Designing a minibinder for a Hymenobacter DUF6624 protein

The target is a DUF6624 domain-containing protein from Hymenobacter, possibly a single domain of it.

Target sequence: MSKTLDSLAYVDQWPMQRLMEQQPDSAGRDLYKVEKDNFARHQPVLEAIVKRFGYPGFRQVGEQSANNFWLLVQHADAYPKFQRQMLQLMLVEVKRRNASPTNYAYLADRVAINSGQPEEYGTQVVYEGPGLGKAVPKSLRDPANVNKRRAAIGMEPLETYLEMMTNMHLEMNKPKPGN

Starting binder sequence: MSKEEMQKEVVEYLREVKEELKDSEDPEEAEEFLYELLQDFMVMIMSAEQKKKASSESLLEAMDEYLDELEE

This is the structural model for those sequences.
């Protein structure tokens, strides 16, 4: 099971593998095409894994493979019922200290946004305002208490996250450095 | 290794991806893909930092109570 999960996630994690190898080339176009083709092929495998073994938590498949499974679910926007089912199962494993609370928060917000509901943790952002804009949540439930919700699962304040996302957005869109 | 160093490398990589996708037949889809990659990298960085911080039963107990309310 771990080898199957790692093989599927390897294709989806090419950007991270290239970062570790320090040599990006035409990877962006290749990943764009591969990701579009692979989600349909991956889905029956993911469903079979869960039907036979349950949600693949840390103790079942190790942390790397569990995180890889989560990533495949996070990308499965074409399968919203599956994403919702995985979120429910993942919550049980988070309570058992058998899955990542941060990964859970990202999937929860993804499921919420995909179903037209406000985010719990503010992880899904858009960029608003003058120029390139600043990161803000797409839609946020009870903003006055978001940091209470985030702190309960060990996440930094939302403002810290939004500042990081804004800075990365600005840096990613800068022209080449020049003098 | 550091959070800031990882963010810098992610930005450098995403600038290359953006350049490779500049002539996409569907520029909105290419931009969406680019920001999905940004999010994937950020979730990996944030999860790694949380793992280093999460170490106690009291954090788990607080998470249990809050997460139980989400099941409603």
């Amino acid at each position: 099971m771990s080898k199957t999960l790692d093989s599927l996630a390897y294709v989806d994690q090419w950007p991270m593998q290239r970062l570790m190898e320090q040599q990006p080339d035409s990877a962006g176009r290749d990943l764009y095409k591969v990701e579009k083709d692979n989600f349909a092929r991956h889905q029956p495998v993911l469903e079979a894994i869960v039907k036979r073994f349950g949600y693949p938590g840390f103790r079942q498949v190790g942390e790397q493979s569990a995180n890889n499974f989560w990533l495949l679910v996070q990308h499965a926007d074409a399968y919203p019922k599956f994403q919702r089912q995985m979120l429910q199962l993942m919550l049980v494993e988070v309570k058992r200290r058998n899955a990542s609370p941060t990964n859970y928060a990202y999937l929860a917000d993804r499921v919420a946004i995909n179903s037209g509901q406000p985010e719990e943790y503010g992880t899904q952002v858009v960029y608003e305002g003058p120029g390139l804009g600043k990161a803000v949540p797409k839609s946020l439930r009870d903003p006055a208490n978001v940091n209470k919700r985030r702190a309960a699962i060990g996440m930094e304040p939302l403002e810290t996250y939004l500042e990081m996302m804004t800075n990365m957005h600005l840096e990613m869109n800068k022209p080449k450095p020049g003098n | 290794m550091s959070k800031e160093e990882m963010q810098k490398e992610v930005v450098e990589y995403l600038r290359e991806v953006k350049e490779e996708l500049k002539d996409s037949e569907d520029p909105e889809e290419a931009e969406e893909f680019l920001y999905e990659l940004l999010q994937d990298f950020m979730v990996m960085i944030m999860s790694a930092e949380q793992k280093k911080k999460a170490s106690s039963e009291s954090l788990l107990e607080a998470m249990d109570e809050y997460l139980d309310e989400l099941e409603e």

All structures and binding effects here come from computation, and none has been measured.

What happens with phenylalanine in place of Leu67, in the binder's third helix?

Prediction: The mutant is more likely to bind, by the model. Leucine has no lasting contact with the target, whereas the ring nestles among the target's Leu91, Val94, Lys95, Pro101, Tyr104 and Ile153. It probably fills a largely nonpolar pocket that leucine cannot span. Although binder Gln50 loses its hydrogen bonds to target Thr102, this becomes the best design so far.

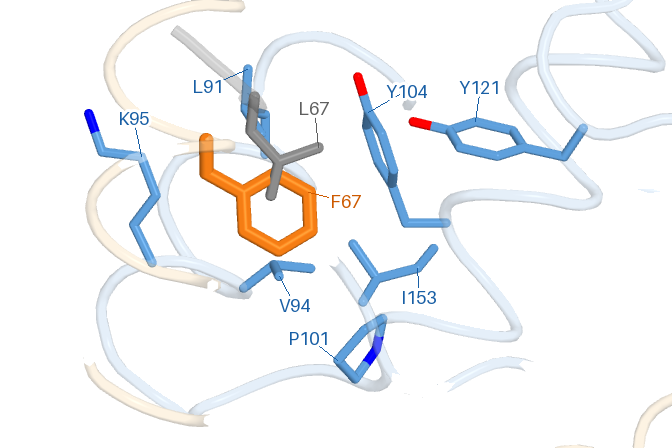
Phenylalanine in place of Leu67 near target Leu91, Val94, Tyr104 and Ile153, with the old side chain gray, the new one orange and target residues blue. The close-ups each come from a single predicted structure, whose polar contacts are dashed; the text follows the consensus of the predictions, so the two can differ.

What about adding asparagine in place of Asp26, in a binder loop, and methionine in place of Ala54, in the second helix?

Prediction: The pair is predicted to improve binding. Position 26 only grazes target Tyr32 either way, while Met54 reaches target Pro101, which alanine did not and which binder Phe67 now leaves. That nonpolar contact may help, but neither mutation is tested alone. Both are carried forward.

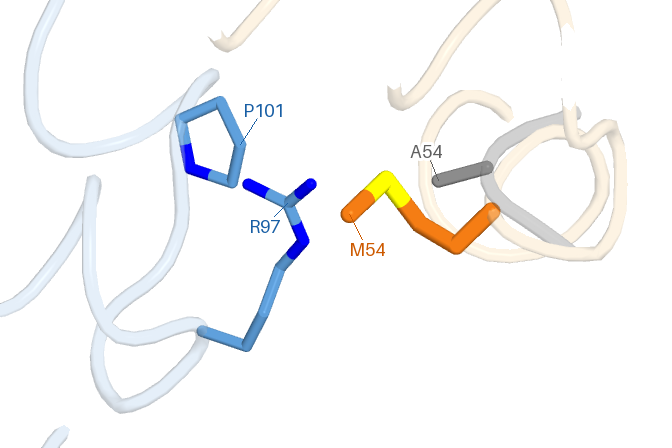
Methionine in place of Ala54, with target Arg97 and Pro101.

How does valine in place of Tyr66, in the third helix, fare?

Prediction: It is predicted to weaken binding. The tyrosine hydrogen-bonds to target Tyr121 and lies against that residue, Ala152 and Ile153. Valine keeps none of these contacts, presumably because it is short and has no hydroxyl. Tyr66 stays.

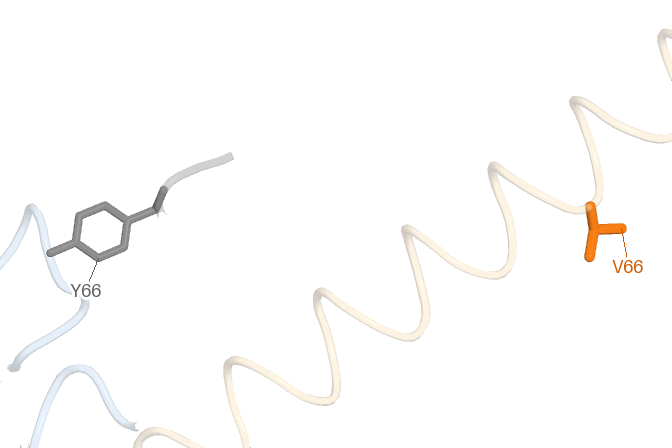
Valine in place of Tyr66, with the old binder laid onto the new pose and no target residue near enough to draw.

Suppose the binder takes asparagine in place of Arg15, serine in place of Lys18, leucine in place of Phe33 and leucine in place of Met63. What follows?

Prediction: The calculation strongly disfavors this mutant and cannot place it reliably on the target. In the best design so far, Arg15 and Lys18 of the first helix hydrogen-bond to the target's stretch from Glu171 to Lys174. Phe33 rests against target Leu31, Tyr32 and Glu35, and Met63 against Pro101 and Ile153. Shorter side chains may loosen all three helices at once, but no new contacts can be trusted. The set is dropped.

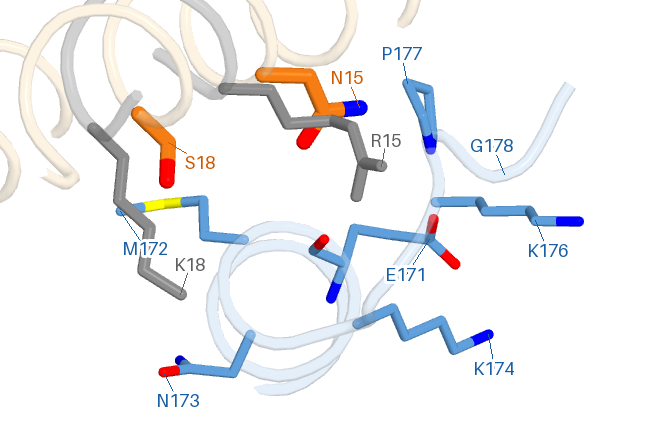
Asparagine in place of Arg15 and serine in place of Lys18, with target Glu171 to Lys174.

What does lysine in place of Glu71, near the binder's end, do?

Prediction: Modelled binding is essentially unchanged. Glu71 forms a salt bridge with target Lys95, while the lysine merely brushes Lys95 and Leu91. Binder Asp68 loses its bridge to Lys95 too, so these charge pairs seem to contribute little. Glu71 is retained.

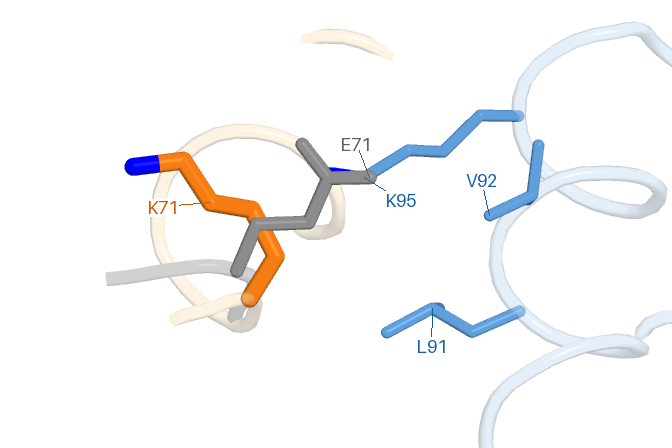
Lysine in place of Glu71, with target Leu91, Val92 and Lys95.

And asparagine in place of Gln39, midway along the second helix?

Prediction: The calculation shows no clear preference. Glutamine hydrogen-bonds to target Gln74, Arg110 and Gln124 and touches Tyr106. The shorter amide keeps only the Gln124 bond and the Tyr106 contact, which appear to be enough. The design keeps Gln39.

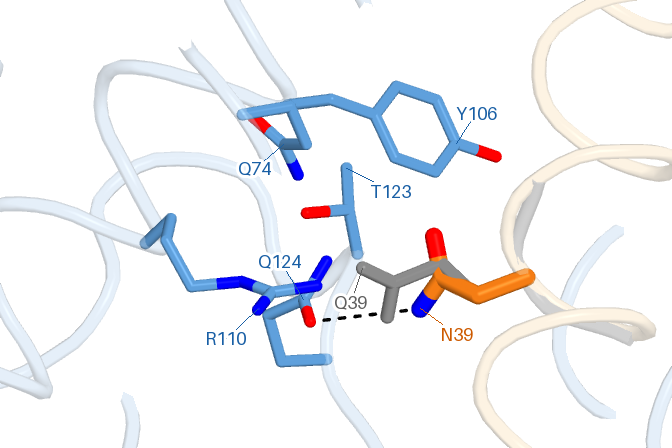
Asparagine in place of Gln39, with target Gln74, Tyr106, Arg110 and Gln124.

What comes of lysine in place of Glu29, isoleucine in place of Met44, methionine in place of Gln50 and lysine in place of Leu60?

Prediction: Together they bring a large predicted loss. Lys29 gives up the hydrogen bond to target Tyr32 and the salt bridge to Lys36. Ile44 no longer meets target Met16, and Met50 cannot make glutamine's hydrogen bond to the backbone of target Ile153. Lys60 preserves the contacts with target Arg97 but brings a like charge near it. Any of these could contribute, and none is kept.

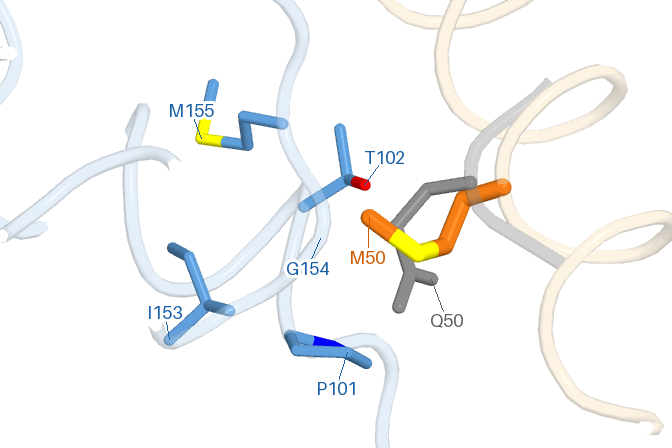
Methionine in place of Gln50, with target Pro101, Ile153 and Gly154.

How does the binder respond to threonine in place of Gln7, lysine in place of Leu38, phenylalanine in place of Gln39 and tyrosine in place of Asp40?

Prediction: It is far less likely to bind, by the model. Thr7 largely withdraws from target Met164 and Met168. Lys38 hydrogen-bonds to target His169, but leaves Met165 and puts a charge among methionines. Phe39 loses glutamine's hydrogen bonds, and Tyr40 loses the one to target His75. A plausible reading is that charged and nonpolar groups now face the wrong surfaces. The mutant is set aside.

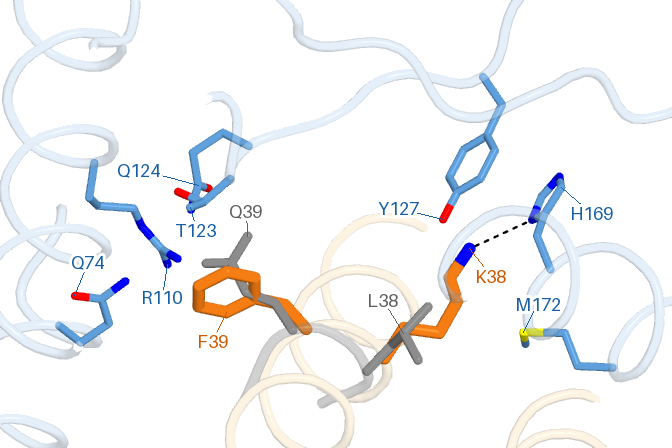
Phenylalanine in place of Gln39 and lysine in place of Leu38, with target Gln74, Arg110, Gln124, His169 and Met172.

What is the effect of alanine in place of Glu9, isoleucine in place of Val10, methionine in place of Glu29 and glutamine in place of Asp64?

Prediction: Computed binding stays about level. Ala9 draws back from target Leu19, and Ile10 meets target Met168 as valine did. Met29 replaces polar bonds to target Tyr32 and Lys36 with simple contact. Gln64 trades a salt bridge with target Arg97 for a hydrogen bond to the Lys95 backbone, while binder Glu57 picks up Arg97. These positions may be tolerant, or the effects may cancel. The best design so far stands.

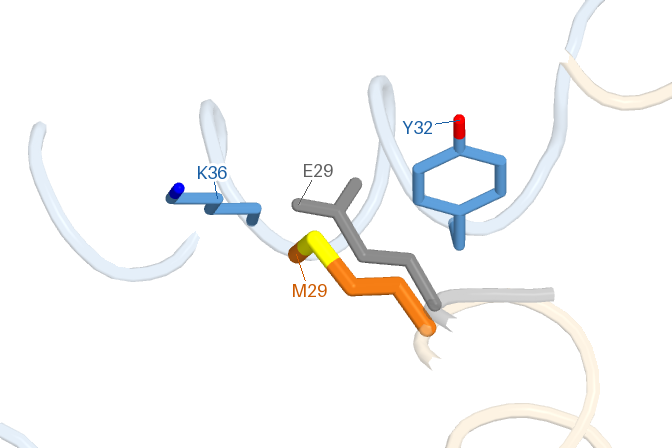
Methionine in place of Glu29, with target Tyr32 and Lys36.

Where do arginine in place of Lys3, leucine in place of Asp40, leucine in place of Tyr66 and leucine in place of Phe67 lead?

Prediction: They are predicted to impair binding severely. Arg3 keeps the salt bridge to target Glu156. Leu40 touches target Trp70 and Leu71 but cannot hydrogen-bond to His75, and neither Leu66 nor Leu67 holds on to the target. Losing both rings probably matters, given the single mutants at those positions, though Leu40 may share the cost. None is adopted.

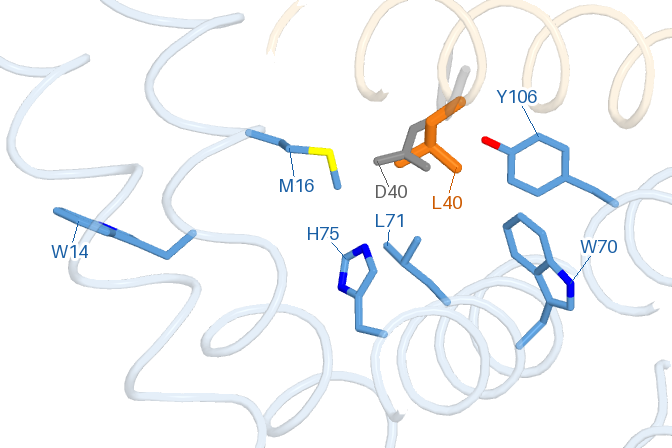
Leucine in place of Asp40, with target Trp70, Leu71 and His75.

What if the binder has methionine in place of Arg15, histidine in place of Tyr35, arginine in place of Glu49 and methionine in place of Ala62?

Prediction: The predicted loss is large, and the binder shifts on the target. Met15 lacks arginine's hydrogen bonds to the backbone of target Glu171 and Lys174. His35 still touches target Tyr127 but loses tyrosine's bonds to His169 and Asn173. Met62 finds no steady partner, where alanine skimmed target Ala152. Arg49 turns a like-charge encounter with target Glu156 into a salt bridge, which apparently cannot make up for the rest. The mutations are discarded.

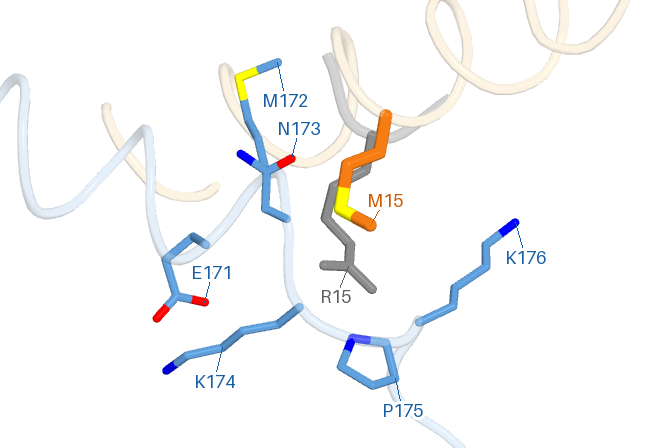
Methionine in place of Arg15, with target Glu171, Met172 and Lys174.

How about phenylalanine in place of Gln50, late in the second helix?

Prediction: This is disfavored by the calculation. Both side chains touch target Pro101 and Gly154, but only glutamine hydrogen-bonds to the Ile153 backbone. The site seems to value a polar partner over extra bulk, although binder Tyr35 also loses its bond to target Asn173. Gln50 remains.

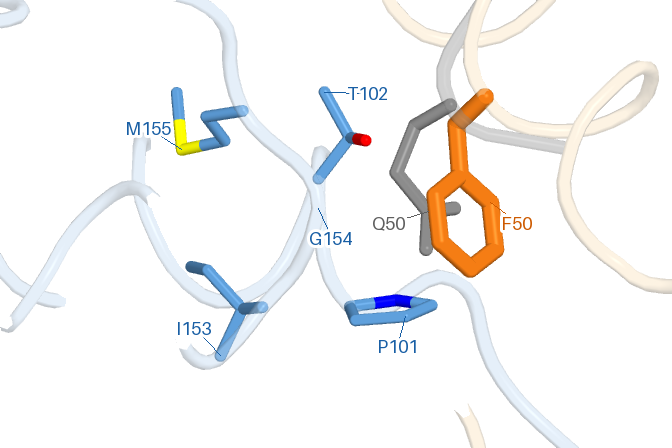
Phenylalanine in place of Gln50, with target Pro101, Ile153 and Gly154.

What results from arginine in place of Leu34, lysine in place of Leu37, methionine in place of Phe41 and valine in place of Met46, all in the second helix?

Prediction: The combination is predicted to strengthen binding. Arg34 keeps leucine's contact with target Met172 and adds hydrogen bonds to its backbone and to Asn173. Lys37 exchanges contact with target Pro15 for a salt bridge with Glu35. Met41 gives up the ring's contacts with target Pro15, Met16 and Leu19, while Val46 keeps target Tyr161 and swaps Met164 for Thr102. The new polar bonds may outweigh the lost nonpolar contact, but no single mutation can be credited. All four enter the best design so far.

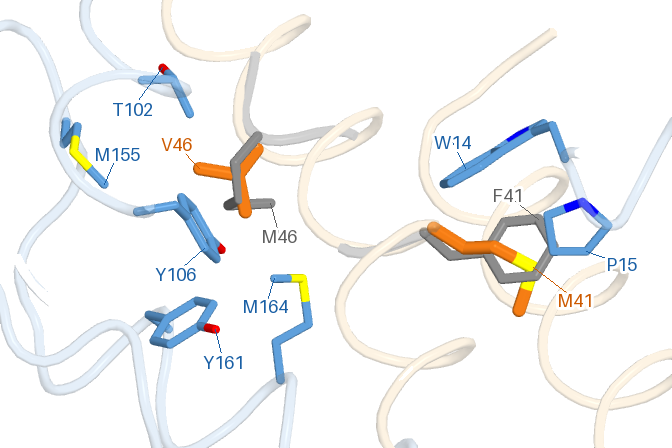
Valine in place of Met46 and methionine in place of Phe41, with target Pro15, Thr102, Tyr161 and Met164.

What happens on adding arginine in place of Glu49, glutamate in place of Gln50, proline in place of Leu59 and methionine in place of Leu70?

Prediction: The model makes this mutant much less likely to bind. Arg49 pairs with target Glu156, Glu50 trades the Ile153 bond for ones to target Thr102 and the Glu156 backbone, and Met70 settles against target Leu91 and Tyr104. Pro59 loses leucine's contact with target Gly154. The contacts alone do not explain so large a drop, though proline may disturb the third helix. The set is not kept.

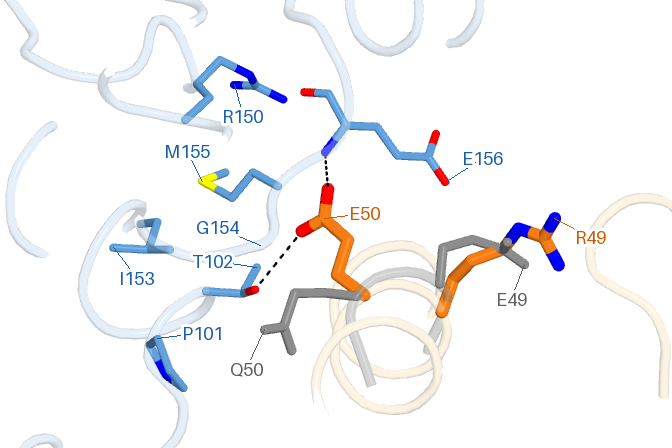
Glutamate in place of Gln50 and arginine in place of Glu49, with target Thr102, Ile153, Met155 and Glu156.

What does alanine in place of Val43, in the second helix, change?

Prediction: There is little predicted gain or loss. Alanine still touches target Trp70 and Tyr106, so a small nonpolar group seems sufficient. Binder Gln39 loses its bonds to target Gln74 and Arg110, while Ser47 gains one to target Ser100. Val43 is kept.

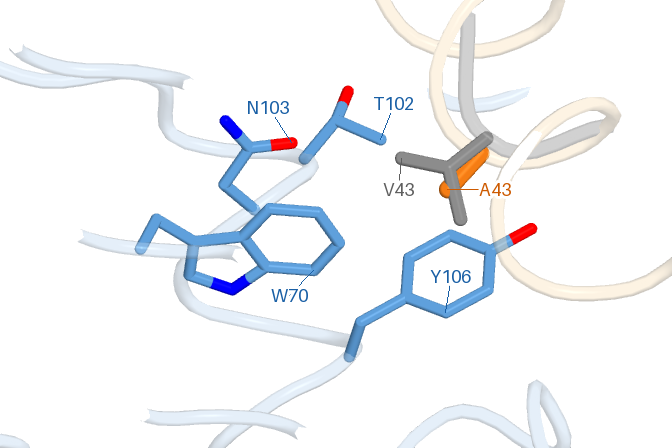
Alanine in place of Val43, with target Trp70 and Tyr106.

The best design overall carries Asn26, Arg34, Lys37, Met41, Val46, Met54 and Phe67. It is strongly favored over the start by the calculation, and its interface is modelled with confidence.

Final binder sequence: MSKEEMQKEVVEYLREVKEELKDSENPEEAEEFRYEKLQDMMVMIVSAEQKKKMSSESLLEAMDEYFDELEE

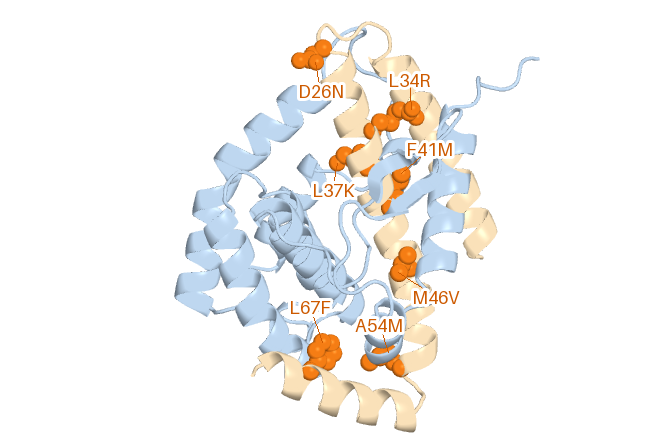
The final complex, with the target pale blue, the binder pale orange and side chains that differ from the start as orange spheres.

What does this target want from a binder? The predictions most clearly favor aromatic rings on the binder's third helix: phenylalanine at 67 for the pocket around target Leu91, Val94 and Tyr104, and tyrosine at 66 beside target Tyr121. They also favor glutamine over phenylalanine at 50, facing the target's Ile153 backbone.

Mutants with several changes give less certain support to Arg15, Arg34 and Tyr35 as hydrogen-bond partners for the target's 169 to 174 stretch, and to Asp40 opposite target His75. Nonpolar Leu38 and Met42 cover the target's methionines in the final model. Binder position 39 accepts either amide, 43 accepts valine or alanine, and the charge at 71 matters little.

The predictions argue against small aliphatic side chains at 66 or 67 and a ring at 50. More tentatively, they discourage a charge at 38, proline at 59 and stripping several hydrogen bonds at once.